# Residue replacements at the interface between a nanobody and an SRPBCC domain

## The chemical problem

The target is an SRPBCC domain-containing protein from a Solirubrobacterales bacterium. The site considered here sets two demands side by side. Part of it is greasy, lined with aromatic and aliphatic side chains that reward a well-filled, water-excluding contact. Along its edge sit several glutamates, which favor hydrogen bonds or positive charge and penalize a misplaced negative one. A binder has to satisfy both with one continuous surface.

The binder is a nanobody, a single antibody domain that contacts its target mainly through three loops, CDR1 to CDR3. No binding was measured: the structures and the effects described below all come from a structure prediction model, and whether any of these designs truly binds is unknown.

Target sequence: MTSQPSPRPVSRREVRITRLLGAPRELVFRAWIDPDQIAAWWAPNDYEIPRETVEIDPRVGGRIHFSMVERAGEAVYPVRFEIVEISEPELLVLASDPQPEIGLVYPMITRAVFEAGGDGTLVTVTQGRHAEETQGGATAGWTESLDKLESHLRRSTARRAVGT

Starting binder sequence: QVQLVESGGGLVQAGGSLRLSCAASGATFSDDVMTWFRQAPGKEREFVAAVSPSGRETTYLPSVKGRFTISRDNAKNTVYLQMSSLKPEDTAVYYCGGVTFVSPHLLIPKYYWGQGTQVTVSS

Backbone model:
């Protein structure tokens, strides 16, 4: 019996989504680090982010912090990321603390890469290492958030209020 | 809508063993991470153990690893915590919980809890 020479894939529980967004990299990147913009797109549709809860320190070692508030109730969920790498307008790398109580024993790394492409920006989001049960939901969640980001950017581009 | 009922707590001597059970009613038990937390008097609720929906992955508080075993039986909608080598420090109300996700990509869990069962370990 001859073994096939193929690399055995390490079980990588990673999400990867690529989206072409119709705005320049500078505008797309700002939506990820501008406190006035995050509330428009990151939360799932059943939640809102009160602007007054958003704190962003856009530097290595800085933090992105906000609360999500349930629309149909009173539940409040804090969201926290540490910025591990930032190179505007090309790259943002975030880390989340381990949550062993839900099977996430490693820090979660979220990488957003912003490349000029066509008339807009090709955004690639990778996130891992996910637990057995979170990878599919996170793929769906990032898809929803990037759809909201696209809508947000269309409204913001209509205002034409960039960096003044 | 999932209801969780813990049982199996009680008074036990140090070095002894107990098995906690948590019966779930509701449609989504087998899709959720199941967890045990505990709360000692005057302290915050503390994570003890978690088990993945399939039962294949488990996580433990370091101080209980090797002494406690979490498991689940999805056919019976039940999760267990087998506790051995019990110490007075393990005295607490033990809560069974389940985890859904508010936002898997923002890493935000939502818990639902049972009423708790008392475990008291005497010296």
């Amino acid at each position: 019996m001859t073994s096939q020479p193929s690399p055995r894939p390490v079980s990588r529980r990673e999400v990867r989504i690529t989206r072409l967004l119709g705005a320049p990299r500078e505008l797309v990147f700002r939506a990820w680090i501008d406190p006035d913009q995050i509330a428009a797109w990151w939360a799932p549709n059943d939640y809102e982010i009160p602007r007054e809860t958003v704190e962003i320190d856009p530097r290595v070692g800085g933090r992105i912090h906000f609360s999500m508030v349930e629309r149909a109730g009173e539940a409040v969920y804090p969201v926290r990321f540490e910025i591990v790498e930032i190179s505007e307008p090309e790259l943002l790398v975030l880390a989340s603390d381990p949550q062993p109580e839900i099977g996430l024993v490693y820090p979660m790394i979220t990488r957003a890469v912003f490349e000029a492409g066509g008339d807009g920006t090709l955004v690639t989001v990778t996130q891992g290492r996910h637990a057995e049960e979170t990878q599919g939901g996170a793929t769906a969640g990032w898809t929803e958030s990037l759809d909201k980001l696209e809508s947000h950017l269309r409204r913001s581009t209509a205002r034409r209020a960039v960096g003044t | 809508q999932v209801q969780l009922v813990e049982s199996g707590g009680g008074l036990v001597q140090a070095g002894g063993s107990l098995r906690l059970s948590c019966a779930a009613s509701g449609a989504t038990f087998s899709d959720d991470v199941m967890t045990w937390f505990r709360q000692a008097p005057g302290k915050e609720r503390e994570f003890v153990a978690a088990v993945s929906p399939s039962g294949r992955e488990t996580t433990y508080l370091p101080s209980v690893k090797g002494r406690f075993t979490i498991s689940r039986d999805n056919a019976k909608n039940t999760v267990y915590l087998q506790m051995s080598s019990l110490k007075p420090e393990d005295t607490a109300v033990y809560y069974c919980g389940g985890v859904t996700f508010v936002s898997p990509h923002l890493l935000i869990p939502k818990y639902y809890w049972g009423q708790g069962t008392q475990v008291t370990v005497s010296s």

Residues are numbered sequentially along each chain, not by an antibody scheme. In the starting model, the binder's CDR3 covers the greasy part of the site. Its Ile108 lies against the target's Tyr77 and Val79, its Leu106 against Trp42 and Phe81, and its His105 reaches Gln127, Gly141 and Ser145. The binder's CDR2 faces the acidic edge, where Ser52 and Ser54 hydrogen-bond to the target's Glu132 and Glu57 forms a salt bridge with Arg13. Each round makes a replacement in the current lead, beginning with this design.

## Arg56Lys

Arg56 sits in the binder's CDR2 and has no steady contact with the target. The replacement keeps its positive charge. Against the current lead, the predicted result is equivalent, and the lead stays as it is. Lys56 finds no steady partner either. A conserved charge at a position that does not engage the target probably has little to alter.

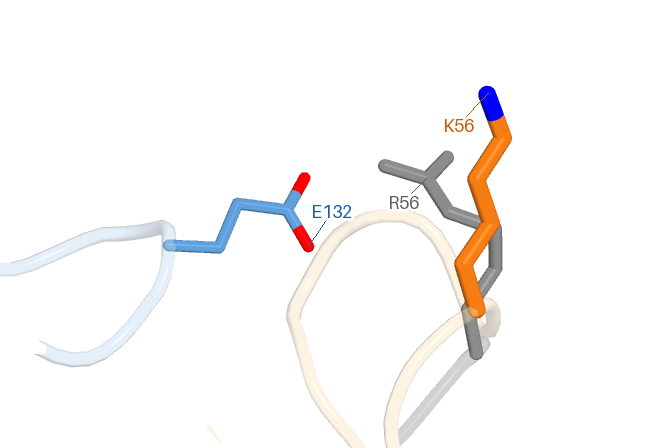
Close-up of Arg56Lys with the target's Glu132 drawn; the old side chain is gray, the new one orange and the target's residue blue. Throughout, dashed lines are the polar contacts of just the one model drawn; the text counts only contacts that most of the models share.

## Val102Ile

Val102, in CDR3, lies against the target's Tyr47 and Tyr77. Isoleucine adds one carbon to the side chain. The model classes the replacement as affinity-neutral, so the starting design remains the lead. Ile102 keeps both tyrosine contacts, and the extra carbon brings no new one, which plausibly accounts for the result.

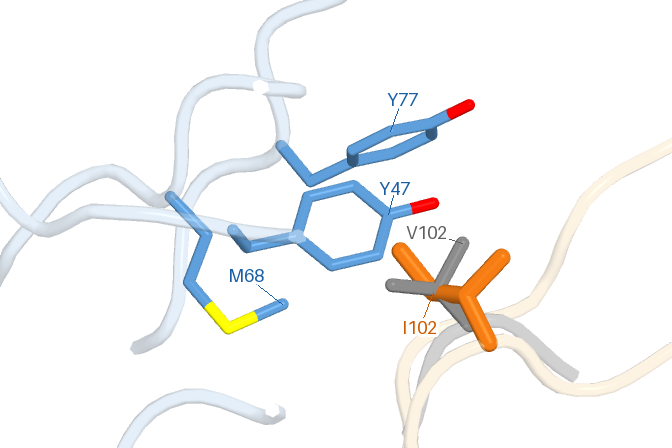
Close-up of Val102Ile with the target's Tyr47, Met68 and Tyr77 drawn.

## Thr59Ser

Thr59, at the end of CDR2, rests on the target's Pro100. Serine retains the hydroxyl and loses a methyl group. Introduced into this binder, Thr59Ser is predicted to be a neutral change for binding, and it is not carried forward. Ser59 still touches Pro100 and now also hydrogen-bonds to that residue's backbone. The gain may simply offset the lost methyl group.

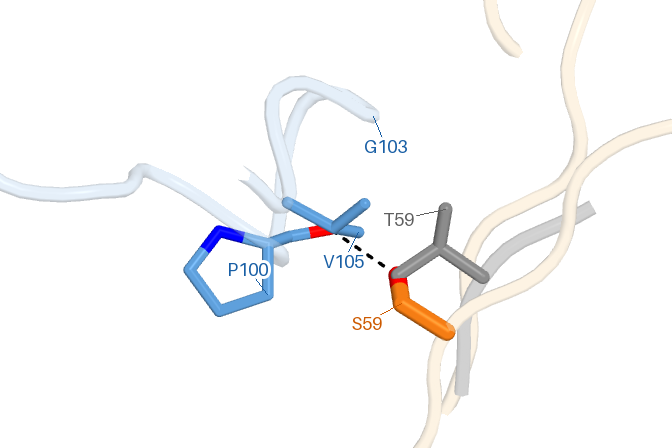
Close-up of Thr59Ser with the target's Pro100, Gly103 and Val105 drawn.

## Pro104Gly

Pro104, in CDR3, packs against the target's Gly137 and Ala138. Glycine removes the side chain altogether. Under Pro104Gly, predicted binding is about unchanged, and the lead stays in place. Gly104 makes only light contact with Gln127, His130, Gly137 and Ala138. Nearby, the side chain of the binder's His105 exchanges a hydrogen bond to the backbone of Gly141 for one to the backbone of Trp42, and Leu106 gains contact with Met68. These shifts may compensate for the missing ring.

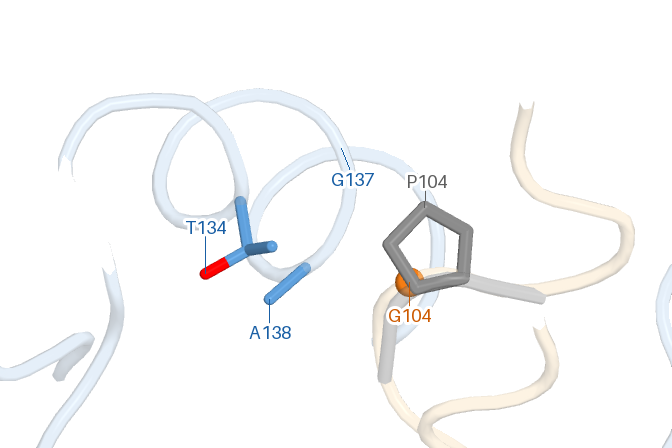
Close-up of Pro104Gly with the target's Thr134, Gly137 and Ala138 drawn.

## Tyr111Glu

Tyr111, near the end of CDR3, packs against the target's Ile102, with the target's Glu101 close by in sequence. The replacement exchanges an aromatic ring for a negative charge. It is predicted to be worse than the current lead and is set aside. The model does not settle on a placement for Glu111, so no contact can be assigned. A likely reason is that a negative charge is poorly suited to a region containing Glu101.

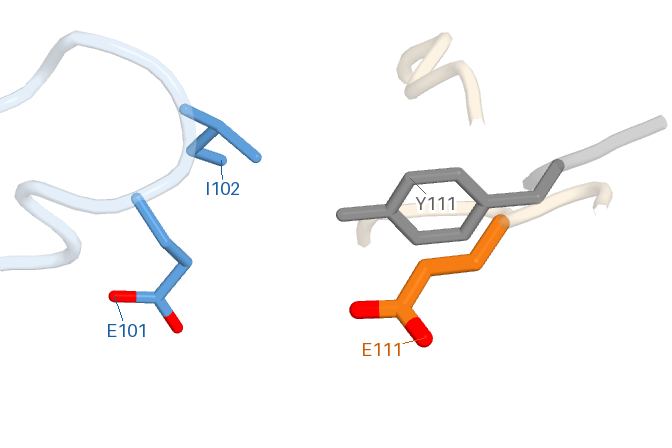
Close-up of Tyr111Glu with the target's Glu101 and Ile102 drawn.

## Val99Leu

Val99, in CDR3, also packs against the target's Ile102. Leucine is larger by one carbon and equally greasy. The model classes this replacement as affinity-reducing, and the lead does not change. Leu99 has no reliably predicted position. Since greasiness is preserved, the shape of the longer side chain may be the difficulty, though the contacts cannot confirm it.

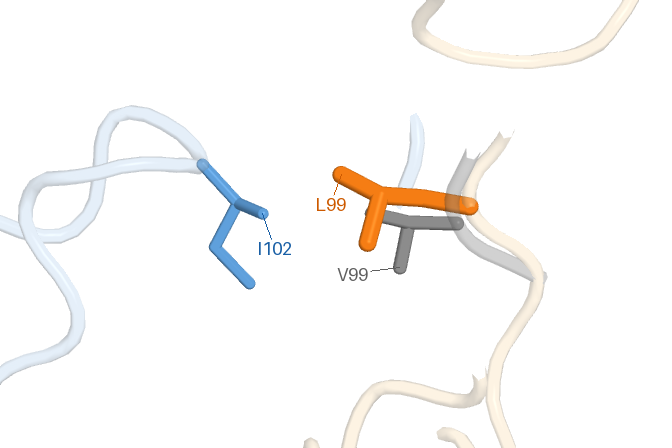
Close-up of Val99Leu with the target's Ile102 drawn.

## Ile108Gly

Ile108, in CDR3, fills space against the target's Tyr77 and Val79. Glycine leaves that space empty. Introduced into this binder, Ile108Gly is predicted to be a large setback for binding, and the starting design is still the lead. The model gives no dependable position for Gly108. The probable cause is the loss of a greasy side chain from a greasy part of the site.

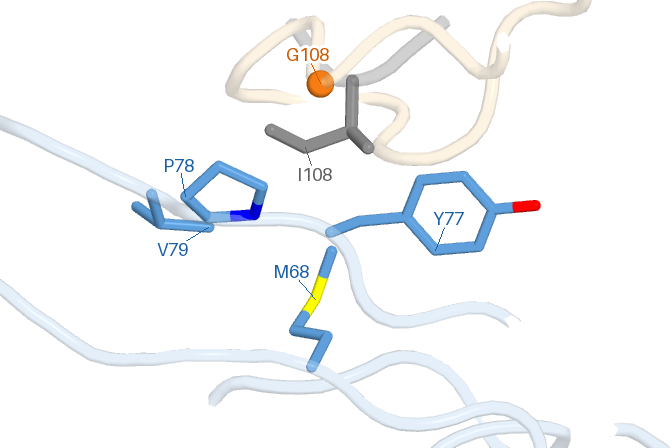
Close-up of Ile108Gly with the target's Met68, Tyr77, Pro78 and Val79 drawn.

## Pro53Ala

Pro53, in CDR2, lies against the target's Glu133. Alanine is smaller and leaves the backbone less constrained. Under Pro53Ala, predicted binding to the target is better, and the design carrying it becomes the current lead. Ala53 keeps its contact with Glu133 and adds a hydrogen bond from its own backbone to that residue. Its neighbors also draw closer: Ser52 now packs against Glu132, and the backbone of Ser54 hydrogen-bonds to it. Release from proline's rigidity may be what lets the loop settle here.

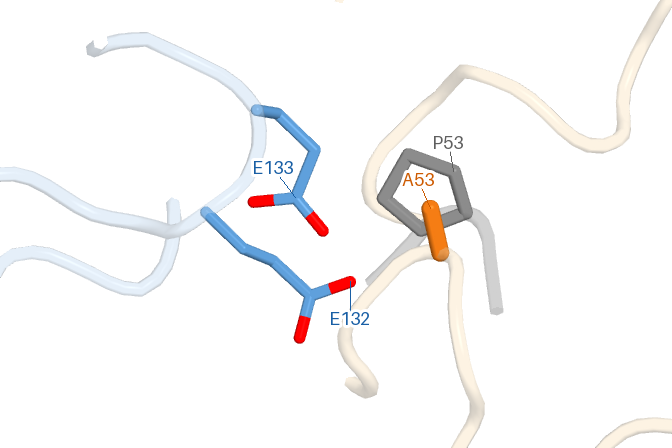
Close-up of Pro53Ala with the target's Glu132 and Glu133 drawn.

## Ser54Phe

In the current lead, Ser54 of CDR2 hydrogen-bonds to the target's Glu132 through both its backbone and its side chain. Phenylalanine brings a large, nonpolar ring. Compared with the lead, the prediction is worse, and Pro53Ala alone is retained. Phe54 keeps the backbone hydrogen bond and packs against Glu132, but the side-chain hydrogen bond is gone. A nonpolar ring is probably a poor substitute for a hydroxyl beside a carboxylate.

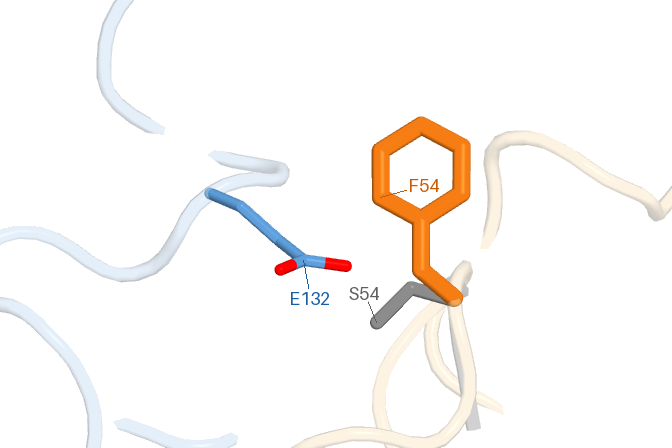
Close-up of Ser54Phe with the target's Glu132 drawn.

## Ser52Asp

Ser52, also in CDR2, hydrogen-bonds to the target's Glu132 and packs against it. Aspartate is larger and negatively charged. The model classes the replacement as strongly affinity-reducing, and it is not kept. No placement of Asp52 is predicted with confidence. Repulsion between like charges probably contributes, perhaps alongside the greater size.

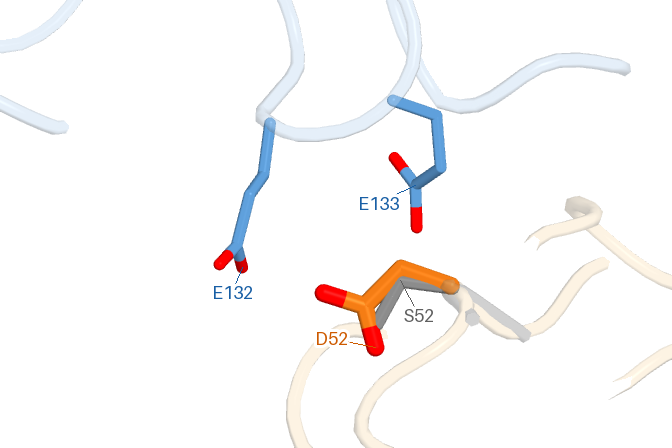
Close-up of Ser52Asp with the target's Glu132 and Glu133 drawn.

## Tyr111Arg

The binder's Tyr111 still packs against the target's Ile102 in the current lead. This replacement puts a long, positively charged side chain where glutamate was tried earlier. Introduced into this binder, Tyr111Arg is predicted to be an improvement for binding, and it joins Pro53Ala in the new lead. Arg111 keeps the contact with Ile102. Elsewhere, Phe101 gains contacts with Leu104 and Glu133, while Leu107 loses a backbone hydrogen bond to Gln99. Positive charge presumably suits the acidic surroundings, in line with the opposite result for glutamate.

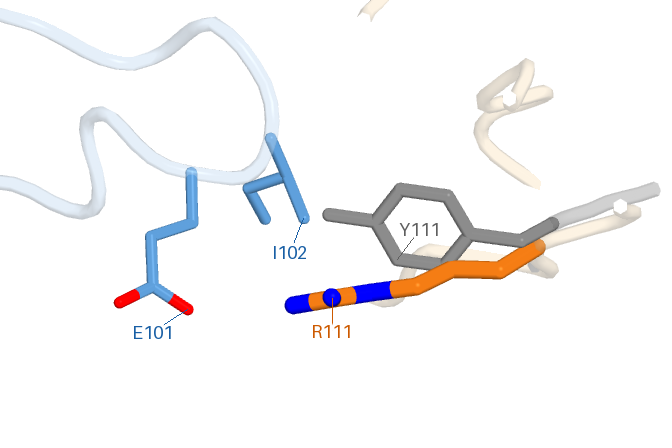
Close-up of Tyr111Arg with the target's Glu101 and Ile102 drawn.

## Pro104Ala

In the new lead, the binder's Pro104 packs against the target's Thr134 and Gly137. Alanine keeps a small nonpolar side chain without the ring. Under Pro104Ala, binding is predicted to be worse, and the lead is unchanged. Ala104 touches Gly137 and Ala138 but not Thr134. Arg111 gains a salt bridge with Glu101, while Phe101 loses Leu104 and Glu133. The contacts do not clearly explain the result, especially as glycine was about neutral here in the earlier lead.

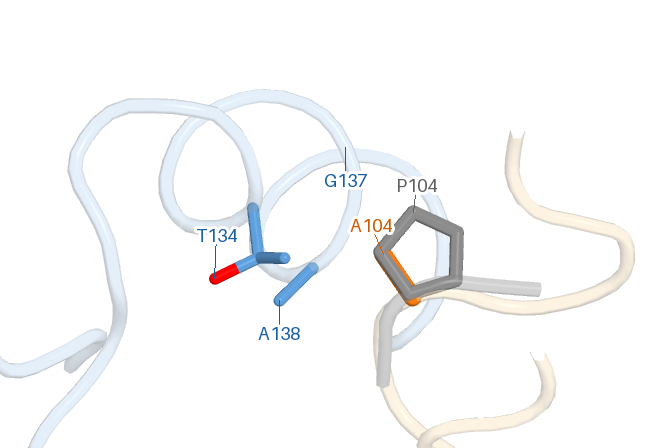
Close-up of Pro104Ala with the target's Thr134, Gly137 and Ala138 drawn.

## Phe101Ile

Phe101, in CDR3, packs against the target's Leu104, Glu133 and Thr134. Isoleucine is greasy but smaller, and it is not aromatic. The prediction is far worse than the current lead, which stands. Ile101 reaches Ile102 and Thr134 but loses Leu104 and Glu133. The smaller side chain probably cannot span the same surface.

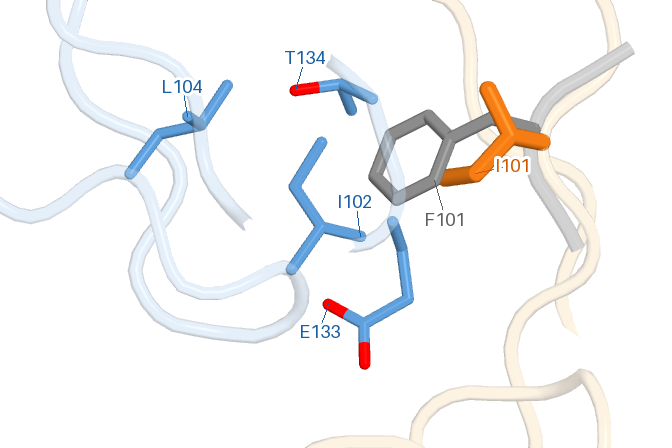
Close-up of Phe101Ile with the target's Ile102, Leu104, Glu133 and Thr134 drawn.

## Leu107Tyr

Leu107, in CDR3, packs against the target's Met108. Tyrosine is bulkier and carries a polar hydroxyl. The model classes the replacement as strongly affinity-reducing, so it is dropped. Tyr107 leaves Met108 and lies against Leu104, His130, Thr134 and Ala138 instead. Phe101 loses Leu104, and Pro104 loses Thr134 and Gly137. The larger ring seems to displace neighboring contacts.

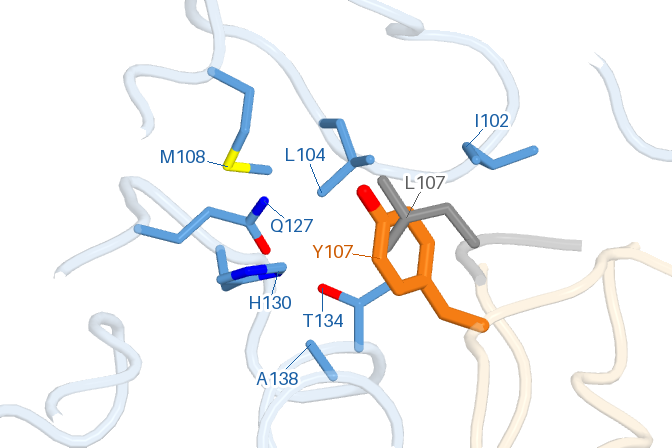
Close-up of Leu107Tyr, with the old binder laid onto the new pose and the target's Ile102, Leu104, Met108, Gln127, His130, Thr134 and Ala138 drawn.

## Asp31Asn

Asp31, in CDR1, only grazes the target's Glu133. Asparagine is nearly the same size but uncharged. Introduced into this binder, Asp31Asn is predicted to be a roughly neutral change for binding, and the lead is kept. Asn31 makes the same slight contact. The position is probably too marginal for its charge to matter much.

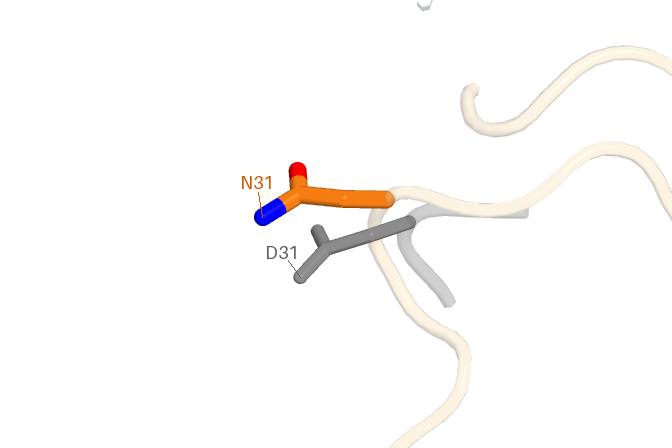
Close-up of Asp31Asn, where no target residue is close enough to be drawn.

## Val99Ile

Val99 packs against the target's Ile102, as it did when leucine was tried. Isoleucine has leucine's size but, like valine, branches next to the backbone. Under Val99Ile, predicted binding is essentially unaffected, and the lead does not change. Ile99 keeps the contact with Ile102. Side-chain shape, more than size, may therefore be what matters here.

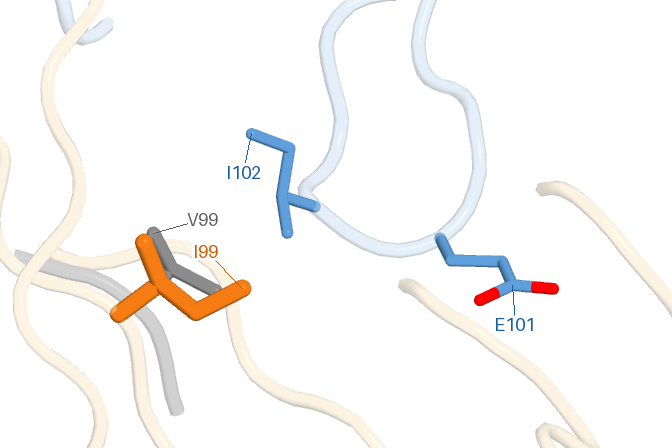
Close-up of Val99Ile with the target's Glu101 and Ile102 drawn.

## Ser52Asn

Ser52 hydrogen-bonds to the target's Glu132 and packs against it. Asparagine is polar like serine, larger, and uncharged, unlike the aspartate tried before. Against the current lead, the prediction is far worse, and the replacement is rejected. Asn52 keeps a hydrogen bond to Glu132 but not the packing, and Ser54 loses its backbone hydrogen bond to the same residue. Charge alone therefore cannot explain the sensitivity of this position; size is a plausible common factor.

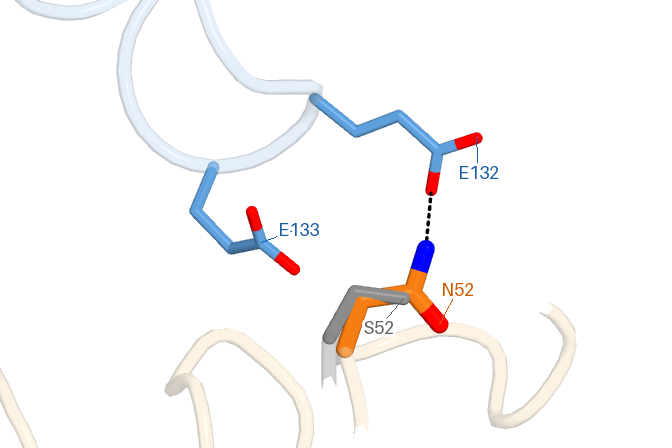
Close-up of Ser52Asn with the target's Glu132 and Glu133 drawn.

## The final design

The best design overall is the one carrying Pro53Ala + Tyr111Arg. It is predicted to be far better than the starting design, although the model is only moderately confident of its interface.

Final binder sequence: QVQLVESGGGLVQAGGSLRLSCAASGATFSDDVMTWFRQAPGKEREFVAAVSASGRETTYLPSVKGRFTISRDNAKNTVYLQMSSLKPEDTAVYYCGGVTFVSPHLLIPKRYWGQGTQVTVSS

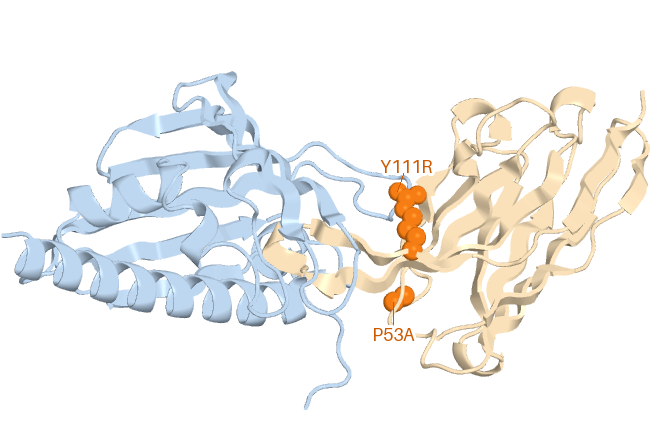
The whole final complex, with the target pale blue, the binder pale orange, and the side chains that differ from the start shown as orange spheres.

## What this target wants from a binder

The predictions favor a CDR3 that keeps the greasy part of the site well filled. Position 108 needs a greasy side chain against the target's Tyr77 and Val79, position 101 favors phenylalanine over isoleucine, and position 107 favors leucine over tyrosine. Position 99 accepts valine or isoleucine against Ile102, but not leucine. His105 and Leu106 make extensive predicted contacts, yet neither was varied, so their importance is only inferred.

At the acidic edge, the predictions favor small residues in CDR2: serine at 52 and 54, near Glu132, and alanine at 53, beside Glu133. At position 111, arginine is favored over tyrosine, and glutamate is disfavored. Positions 31, 56, 59 and 102 tolerate the conservative changes tried. Position 104 remains unclear, since glycine and alanine were tested in different leads.

What to avoid, on this evidence, is added negative charge near the glutamates, bulk at positions 52 and 54, and gaps or ill-fitting side chains where CDR3 meets the greasy surface.